Biochemist: The target is a DUF177 domain-containing protein from Peptostreptococcaceae.

Target sequence: MKISLEKLLKKEVDTLDLHFCDEIDTINYQGRNFKFTSPVKVDGKIFRAHEGLYLDCNIEFSTIDLCSRCLKEVETSILSHVKGFLVTSEEEIFEEEDTFVYNGDELDFTEIIENAFILNIPSKILCKENCKGICDKCGVNLNEAQCECFKKEENEEFIDPRLSKLKDFFKNS

Starting minibinder: GWQEIIELFLEKFEERASKLKTYDELDLLHRKIGFKGRVYFRRQFKKLGLPDSEAQRVIAEFNRRLNPLFDIYAAIIALNN

This is the structural model for those sequences.
Amino acid sequence: MKISLEKLLKKEVDTLDLHFCDEIDTINYQGRNFKFTSPVKVDGKIFRAHEGLYLDCNIEFSTIDLCSRCLKEVETSILSHVKGFLVTSEEEIFEEEDTFVYNGDELDFTEIIENAFILNIPSKILCKENCKGICDKCGVNLNEAQCECFKKEENEEFIDPRLSKLKDFFKNS
Amino acid sequence: GWQEIIELFLEKFEERASKLKTYDELDLLHRKIGFKGRVYFRRQFKKLGLPDSEAQRVIAEFNRRLNPLFDIYAAIIALNN
């Protein structure tokens, strides 16, 4: 979705209100394909600040993914608050603050939406806070049944908490 | 060329990553640098009228080099915890 900045750049208005949905179906990030269950919602504004044009909006994502522990499908709502200056430089790779590049008098909001999602992907998705996961030996969902694999506690496989944390990170499930 | 640009992004990642103490900070930096590089290459190839498939090849090479660096710094942080 492209947004015209012409009126802001010509100083015909001081603020441009943003209230739209984007029909992005999926975002691919590092081999994972995240699917959205509804259109991405954008609400906020672009306004002229002292230092230039400034974006201030909220972007809401509704996604479905698998629980990191039991692999049950979980619908997750992600709200991203996006703030930053709009710049026209090809040298944006050297800037430290949140900035968004526009070309001529147009802003491609697709890149902004993708960035907002990627930066806010949860490191771990759980179907519920106390998810017991799947038995390592038989694969049964411990939230729904008991297994006879020695009635093993969920943490017994993880001798070192730091190692367990690394395993979760690399799997990013 | 584009390889030199990849190295600029990798150098920026290493410079900032060396100052980080937590996994969450490193993960966020990885996402920021990865996204900035991807957008930069797609935009440059579009400006030059080159195929998006060529941009994707450059992006793949960028990620192939960035991800091992992330793994190294993640291991360093884990050892320090």
């Amino acid at each position: 979705m492209k947004i015209s900045l012409e009126k802001l750049l010509k100083k015909e208005v001081d603020t441009l209100d943003l209230h739209f949905c984007d029909e992005i179906d999926t975002i691919n990030y590092q081999g994972r394909n995240f699917k959205f269950t509804s259109p991405v919602k954008v609400d906020g504004k672009i306004f002229r600040a002292h230092e230039g044009l400034y974006l201030d909006c909220n972007i809401e994502f509704s996604t479905i993914d698998l629980c990191s522990r039991c692999l049950k499908e979980v619908e997750t709502s992600i709200l991203s608050h996006v703030k930053g200056f709009l710049v026209t430089s090809e040298e944006e790779i050297f800037e430290e603050e949140d900035t968004f590049v526009y070309n001529g008098d147009e802003l491609d909001f697709t890149e902004i939406i993708e960035n907002a999602f990627i930066l806010n992907i949860p490191s771990k998705i759980l179907c519920k806070e106390n998810c017991k996961g799947i038995c390592d030996k038989c694969g049964v969902n411990l939230n729904e049944a008991q297994c006879e694999c020695f009635k093993k506690e969920e943490n017994e496989e993880f001798i070192d908490p730091r190692l367990s944390k690394l395993k979760d990170f690399f799997k990013n499930s | 060329g584009w390889q030199e640009i990849i190295e600029l992004f990798l150098e920026k990642f290493e410079e900032r990553a060396s100052k980080l103490k937590t996994y969450d900070e490193l993960d966020l930096l990885h996402r920021k640098i990865g996204f900035k590089g991807r957008v930069y290459f797609r935009r440059q190839f579009k400006k030059l009228g080159l195929p998006d498939s060529e941009a994707q090849r450059v992006i793949a090479e960028f990620n192939r080099r960035l991800n091992p660096l992330f793994d190294i710094y993640a291991a360093i942080i884990a050892l320090n915890n």

Structural biologist: Every structure and effect on binding here comes from computation rather than experiment.

Biochemist: What does R16Q/Y40N do to the binder?

Structural biologist: Predicted binding is weaker. Arg16, in helix 1, originally forms a salt bridge with target Glu96, while Tyr40, in helix 2, rests against target Ile93. The variant has no reliable placement, perhaps because the amides supply neither the charge nor the ring. The starting design remains our template, the best so far.

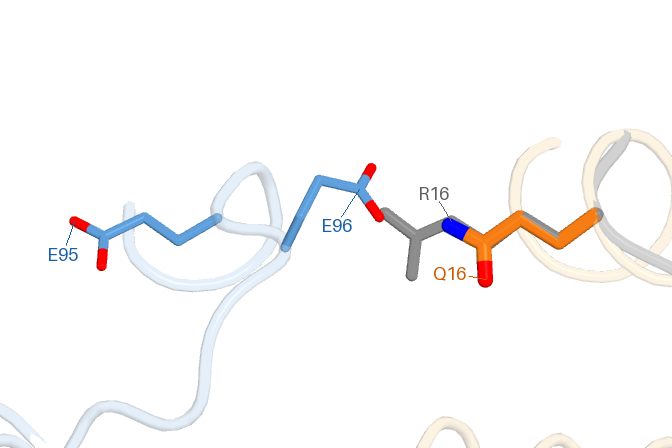
R16Q overlaid on the earlier pose near target Glu95 and Glu96, with the old side chain gray, the new orange and target residues blue. Here and below, any dashes link polar atoms that lie close in one sampled model; the text goes by what most predictions agree on, which may be fewer bonds.

Biochemist: And L8I/T22V/F35W?

Structural biologist: This scores above the start and becomes the template. In helix 1, Ile8 reaches target Phe94, whereas leucine had no stable contact. In helix 2, Trp35 keeps target Glu114 and Asn115 and exchanges Glu111 for Ile118. Loop position 22 stays off the interface. Extra hydrophobic contact may outweigh the loss of the Glu96 salt bridge.

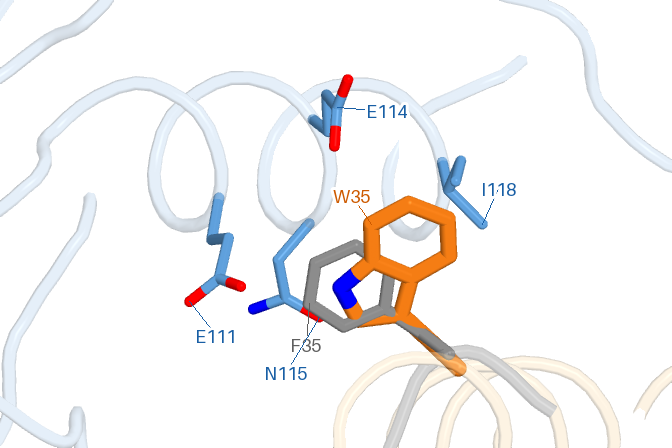
F35W beside target Glu111, Glu114, Asn115 and Ile118.

Biochemist: How does L28M/W35Y compare?

Structural biologist: It ranks worse, so the template stays. Leu28, in helix 2, sits against target Leu119. Methionine is more flexible, and tyrosine offers less ring surface than Trp35. Either might loosen the fit, but the new contacts are uncertain.

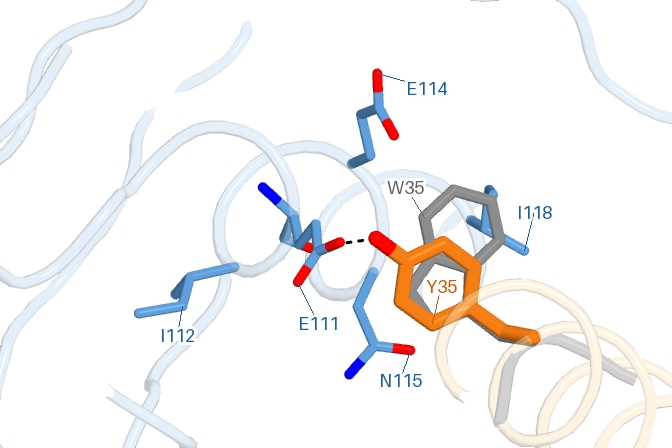
W35Y with target Glu114, Asn115 and Ile118.

Biochemist: What about F9I/R31F/V39F?

Structural biologist: That is predicted to diminish binding sharply. In the template, Phe9 of helix 1 meets target Phe94, and Val39 of helix 2 grazes target Ile93 and Glu111. Arg31, also in helix 2, hydrogen-bonds to the target backbone at Ile118 and Ile121, which phenylalanine's side chain cannot do. That may be why no dependable pose emerges.

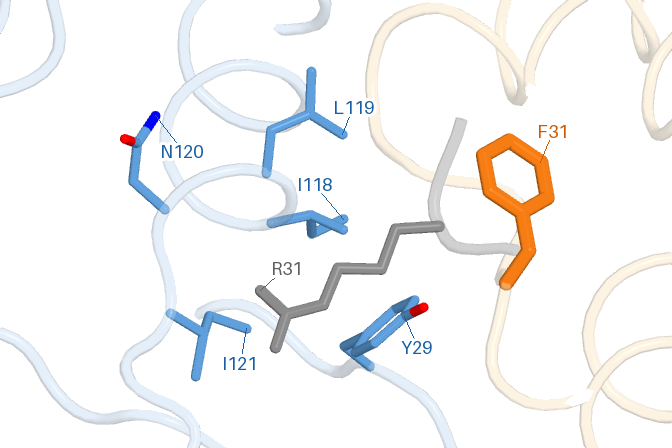
R31F superimposed on the earlier pose near target Ile118, Leu119 and Ile121.

Biochemist: And I5K/I8Y/R31K, with a positive charge still at 31?

Structural biologist: It scores far below the template, with no clear docking position. Lysine lacks arginine's broad guanidinium group, which can bridge backbone oxygens. But Ile5 and Ile8 in helix 1 also change, and both lie by target Phe94, Ile5 only marginally, so the cause is ambiguous.

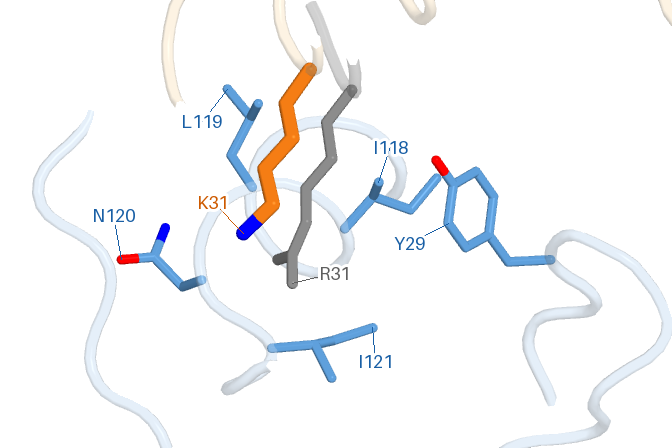
R31K alongside target Ile118, Leu119 and Ile121.

Biochemist: What happens with L28F/R42V/R43Y, all in helix 2?

Structural biologist: Predicted binding is much weaker. The template's Arg42 and Arg43 pair with target Glu114 and Glu111, respectively. Neutral replacements cannot form those salt bridges, and phenylalanine might crowd target Leu119, though the model is too uncertain to show it.

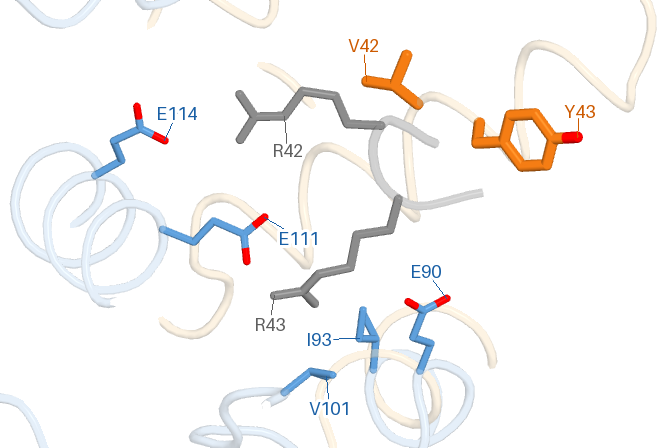
R42V and R43Y laid over the earlier pose near target Glu111 and Glu114.

Biochemist: And K12N/R16I in helix 1?

Structural biologist: The pair ranks far worse and leaves the binder's position unresolved. Template Lys12 only brushes target Phe94, but Arg16 forms a salt bridge with target Glu97. Removing two positive charges probably suits this acidic loop poorly.

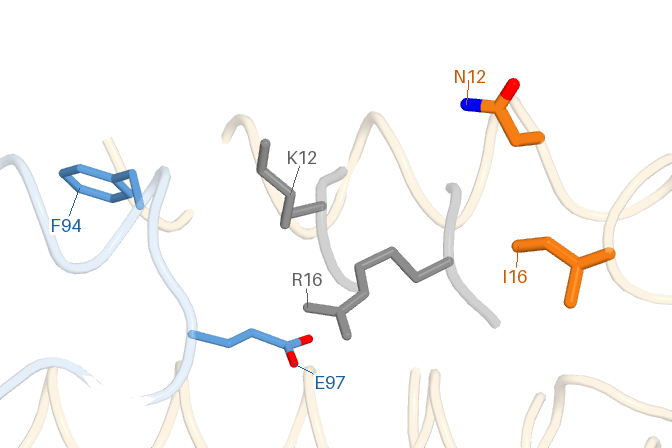
K12N and R16I overlaid on the earlier pose by target Phe94 and Glu97.

Biochemist: How does the step to R16K/V22N/V39A go?

Structural biologist: It is predicted to boost binding greatly, giving a new template. Lys16 gives up the Glu97 salt bridge and just reaches target Glu95, Ala39 skims target Glu111, and Asn22 makes no lasting contact. Elsewhere, Trp35 gains target Phe100 and a hydrogen bond to Glu114, and binder Lys36 bonds to target Thr99, although Phe9 leaves Phe94. A smaller residue at 39 might let helix 2 settle, but the mutations' own contacts don't explain the gain.

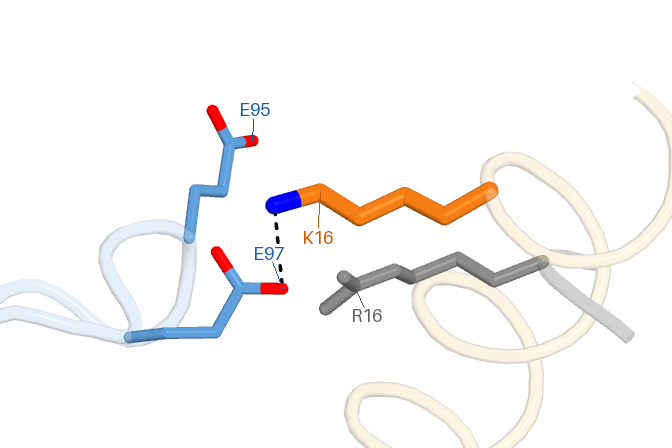
R16K near target Glu95 and Glu97.

Biochemist: From there, what does I5T/L28Y/R31Y give?

Structural biologist: Much weaker predicted binding, without a trustworthy pose. Ile5 has no regular partner in this template, but Leu28 and Arg31 both touch target Leu119. Two tyrosines could crowd that patch, and Tyr31 cannot reproduce arginine's backbone bonds.

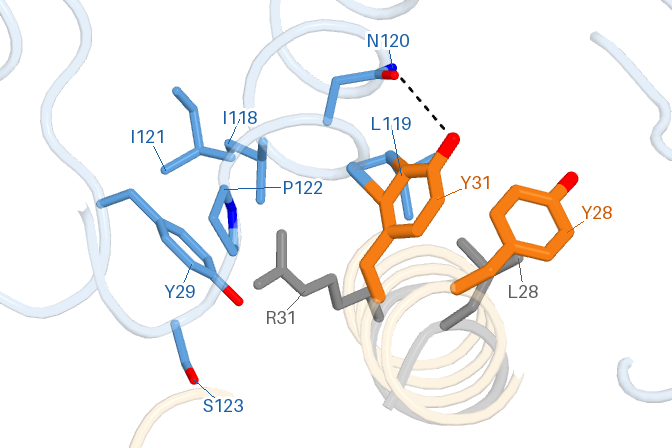
R31Y and L28Y around target Ile118, Leu119 and Ile121.

Biochemist: And K16Y/R31F/R43N?

Structural biologist: Those score far below the template. They remove three positive charges facing an acidic target, including Arg43, which now bridges target Glu92 and Glu111. Lys16's light contact probably matters less than the two arginines, but no reliable structure confirms that.

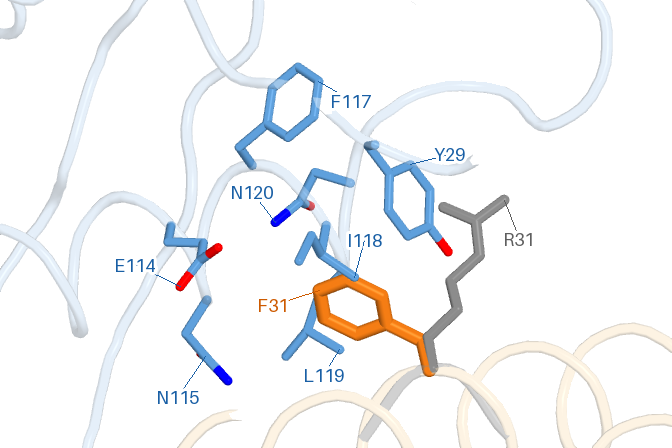
R31F placed on the earlier pose beside target Asn115, Ile118 and Leu119.

Biochemist: What comes of K12I/A39R/Y40D?

Structural biologist: Predicted binding is far weaker, and the arrangement is unclear. Isoleucine cannot replace Lys12's hydrogen bond to the target's Glu95 backbone. Arginine may be too bulky at 39, and aspartate puts a negative charge where Tyr40 meets target Glu92, inviting repulsion.

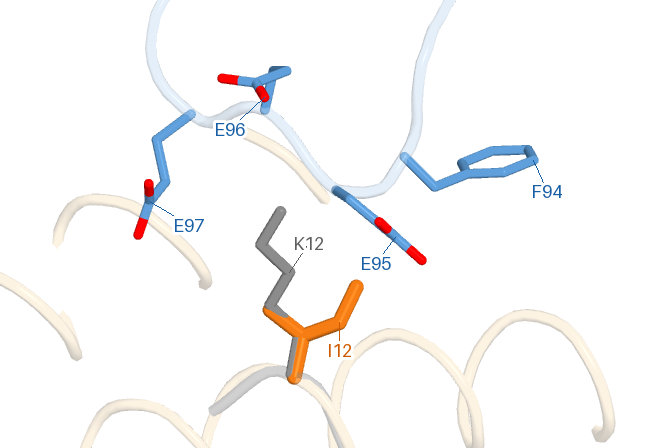
K12I superimposed on the earlier pose along target Phe94 to Glu97.

Biochemist: How about I8Q/W35F?

Structural biologist: It ranks worse. Polar Gln8 only grazes target Phe94, where isoleucine sat firmly. Phe35 keeps target Glu111, Glu114 and Asn115 but loses Phe100 and the hydrogen bond to Glu114, consistent with a smaller ring lacking an NH. Binder Arg43 also loses its Glu92 salt bridge.

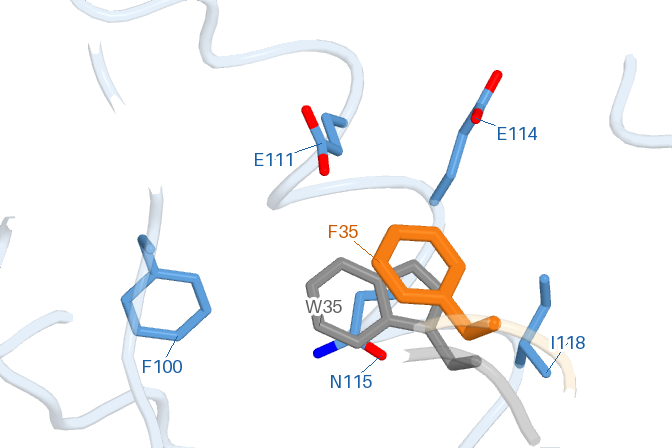
W35F with target Phe100, Glu111, Glu114 and Asn115.

Biochemist: And W35F/R42K/N67D?

Structural biologist: This also scores below the template. Phe35 picks up target Ile118 but again loses Phe100 and the hydrogen bond. Lys42 drops the salt bridge to target Glu114, while position 67, in helix 3, has no persistent contact before or after. A new bridge from Lys16 to target Glu96 apparently doesn't compensate.

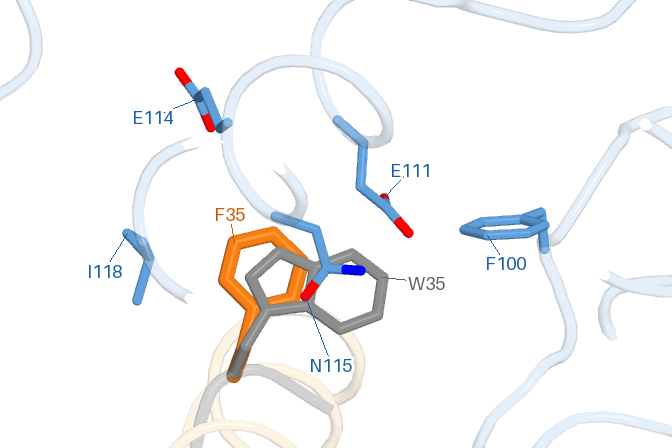
W35F among target Phe100, Glu114 and Ile118.

Biochemist: What is the effect of F9Y/L29Y/R31I?

Structural biologist: It is predicted to diminish binding greatly, and the binder finds no definite position. Neither Phe9 nor Leu29, in helix 2, consistently touches the target in this template. That points toward Arg31, whose hydrogen bonds isoleucine cannot make, though the tyrosines could disturb the binder's own packing.

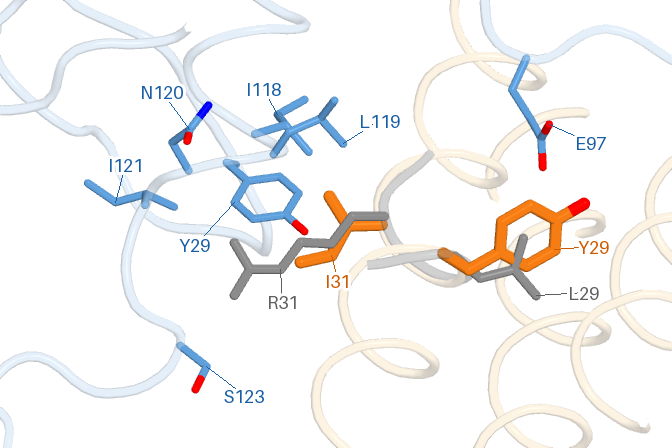
R31I and L29Y overlaid on the earlier pose near target Ile118, Leu119 and Ile121.

Biochemist: And F9Y/W35F?

Structural biologist: Predicted binding is weaker, even though Tyr9 gains contact with target Ile93. Phe35 once more trades Phe100 and the hydrogen bond for Ile118, and Arg42 loses its bridge to target Glu114. The recurring pattern suggests that tryptophan suits this site, although W35F never appears alone.

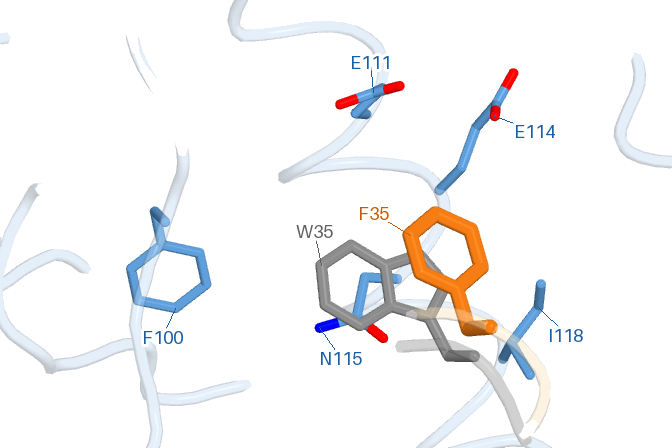
W35F next to target Phe100, Asn115 and Ile118.

Biochemist: How does K12Y/R42K fare?

Structural biologist: It ranks far better and becomes the template. Where Lys12 bonded to the target's Glu95 backbone, Tyr12 lies against Glu95 and Glu97 and hydrogen-bonds to Glu97. Lys42 keeps the Glu114 salt bridge this time. Ile5 and Phe9 now pack against target Phe94, and Arg31 gains a bond to target Ser123, though Trp35 loses its bond to Glu114. Tyrosine's ring and hydroxyl plausibly seat helix 1 on the loop, but the two mutations aren't separated.

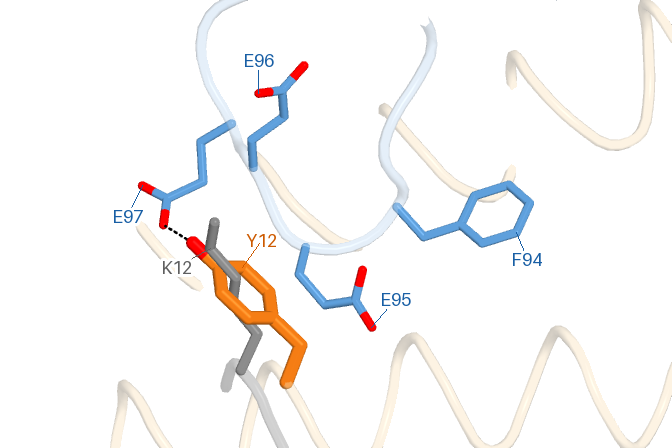
K12Y against target Phe94, Glu95 and Glu97.

Biochemist: What about F9S/Q56P?

Structural biologist: That scores far below the new template, with no credible pose. Serine removes a ring that contacts target Phe94. Gln56 only brushes target Asn28, but proline there could distort helix 3, so either mutation might be responsible.

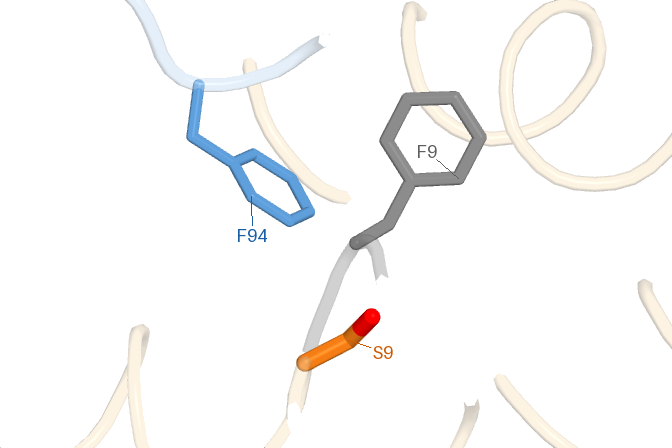
F9S beside target Phe94.

Biochemist: And I8M/R31H/R43L?

Structural biologist: Predicted binding is much weaker, and the new contacts cannot be assigned. Methionine alters the shape of the side chain that meets target Phe94 and Glu95. Histidine is probably too short for Arg31's bonds, and leucine cannot form Arg43's salt bridges to target Glu92 and Glu111.

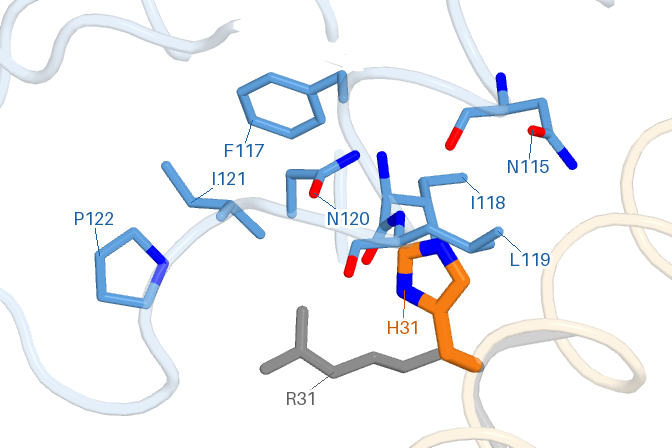
R31H laid onto the earlier pose near target Ile118, Leu119 and Ile121.

Biochemist: Which design is best overall?

Structural biologist: The template from the K12Y/R42K step. It carries L8I/K12Y/R16K/T22N/F35W/V39A/R42K relative to the start, ranks far better, and has a confidently predicted interface.

Its sequence: GWQEIIEIFLEYFEEKASKLKNYDELDLLHRKIGWKGRAYFKRQFKKLGLPDSEAQRVIAEFNRRLNPLFDIYAAIIALNN

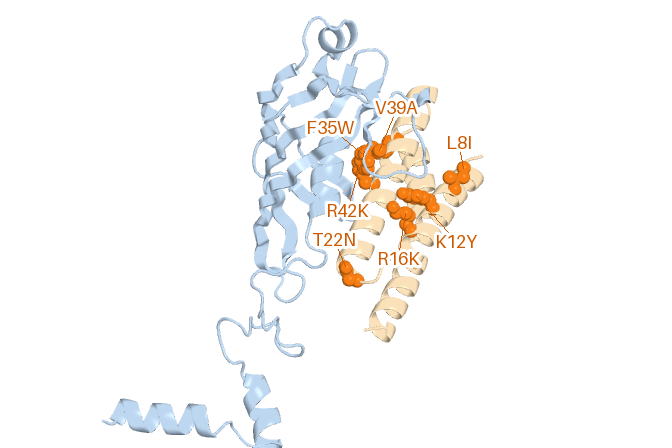
The final complex, with the target pale blue, the binder pale orange and side chains that differ from the start as orange spheres.

Biochemist: So what does this target want from a binder?

Structural biologist: The predictions favor hydrophobic contacts flanked by positive charges. In binder helix 1, Ile5, Ile8 and Phe9 gather around target Phe94, joined by Tyr40 from helix 2. Tyr12 and Lys16 engage target Glu97 through a hydrogen bond and a salt bridge.

In helix 2, they favor leucine at 28 against target Leu119, and arginine at 31 for the target backbone at Ile118 and Ile121. Tryptophan at 35 spans target Phe100 and the helix from Glu111 to Ile118, with a small alanine nearby at 39. Binder Lys36 bonds to the target loop's backbone, while Lys32 pairs with target Asp98, Arg38 and Lys42 with Glu114, and Arg43 with Glu92 and Glu111.

Because mutations come in groups, individual preferences remain inferences. Still, the predictions argue against replacing Arg31, even with lysine, or neutralizing Arg43. They also disfavor shrinking Trp35, adding bulk at 28 or 39, and swapping the hydrophobic residues around target Phe94 for small polar or acidic ones.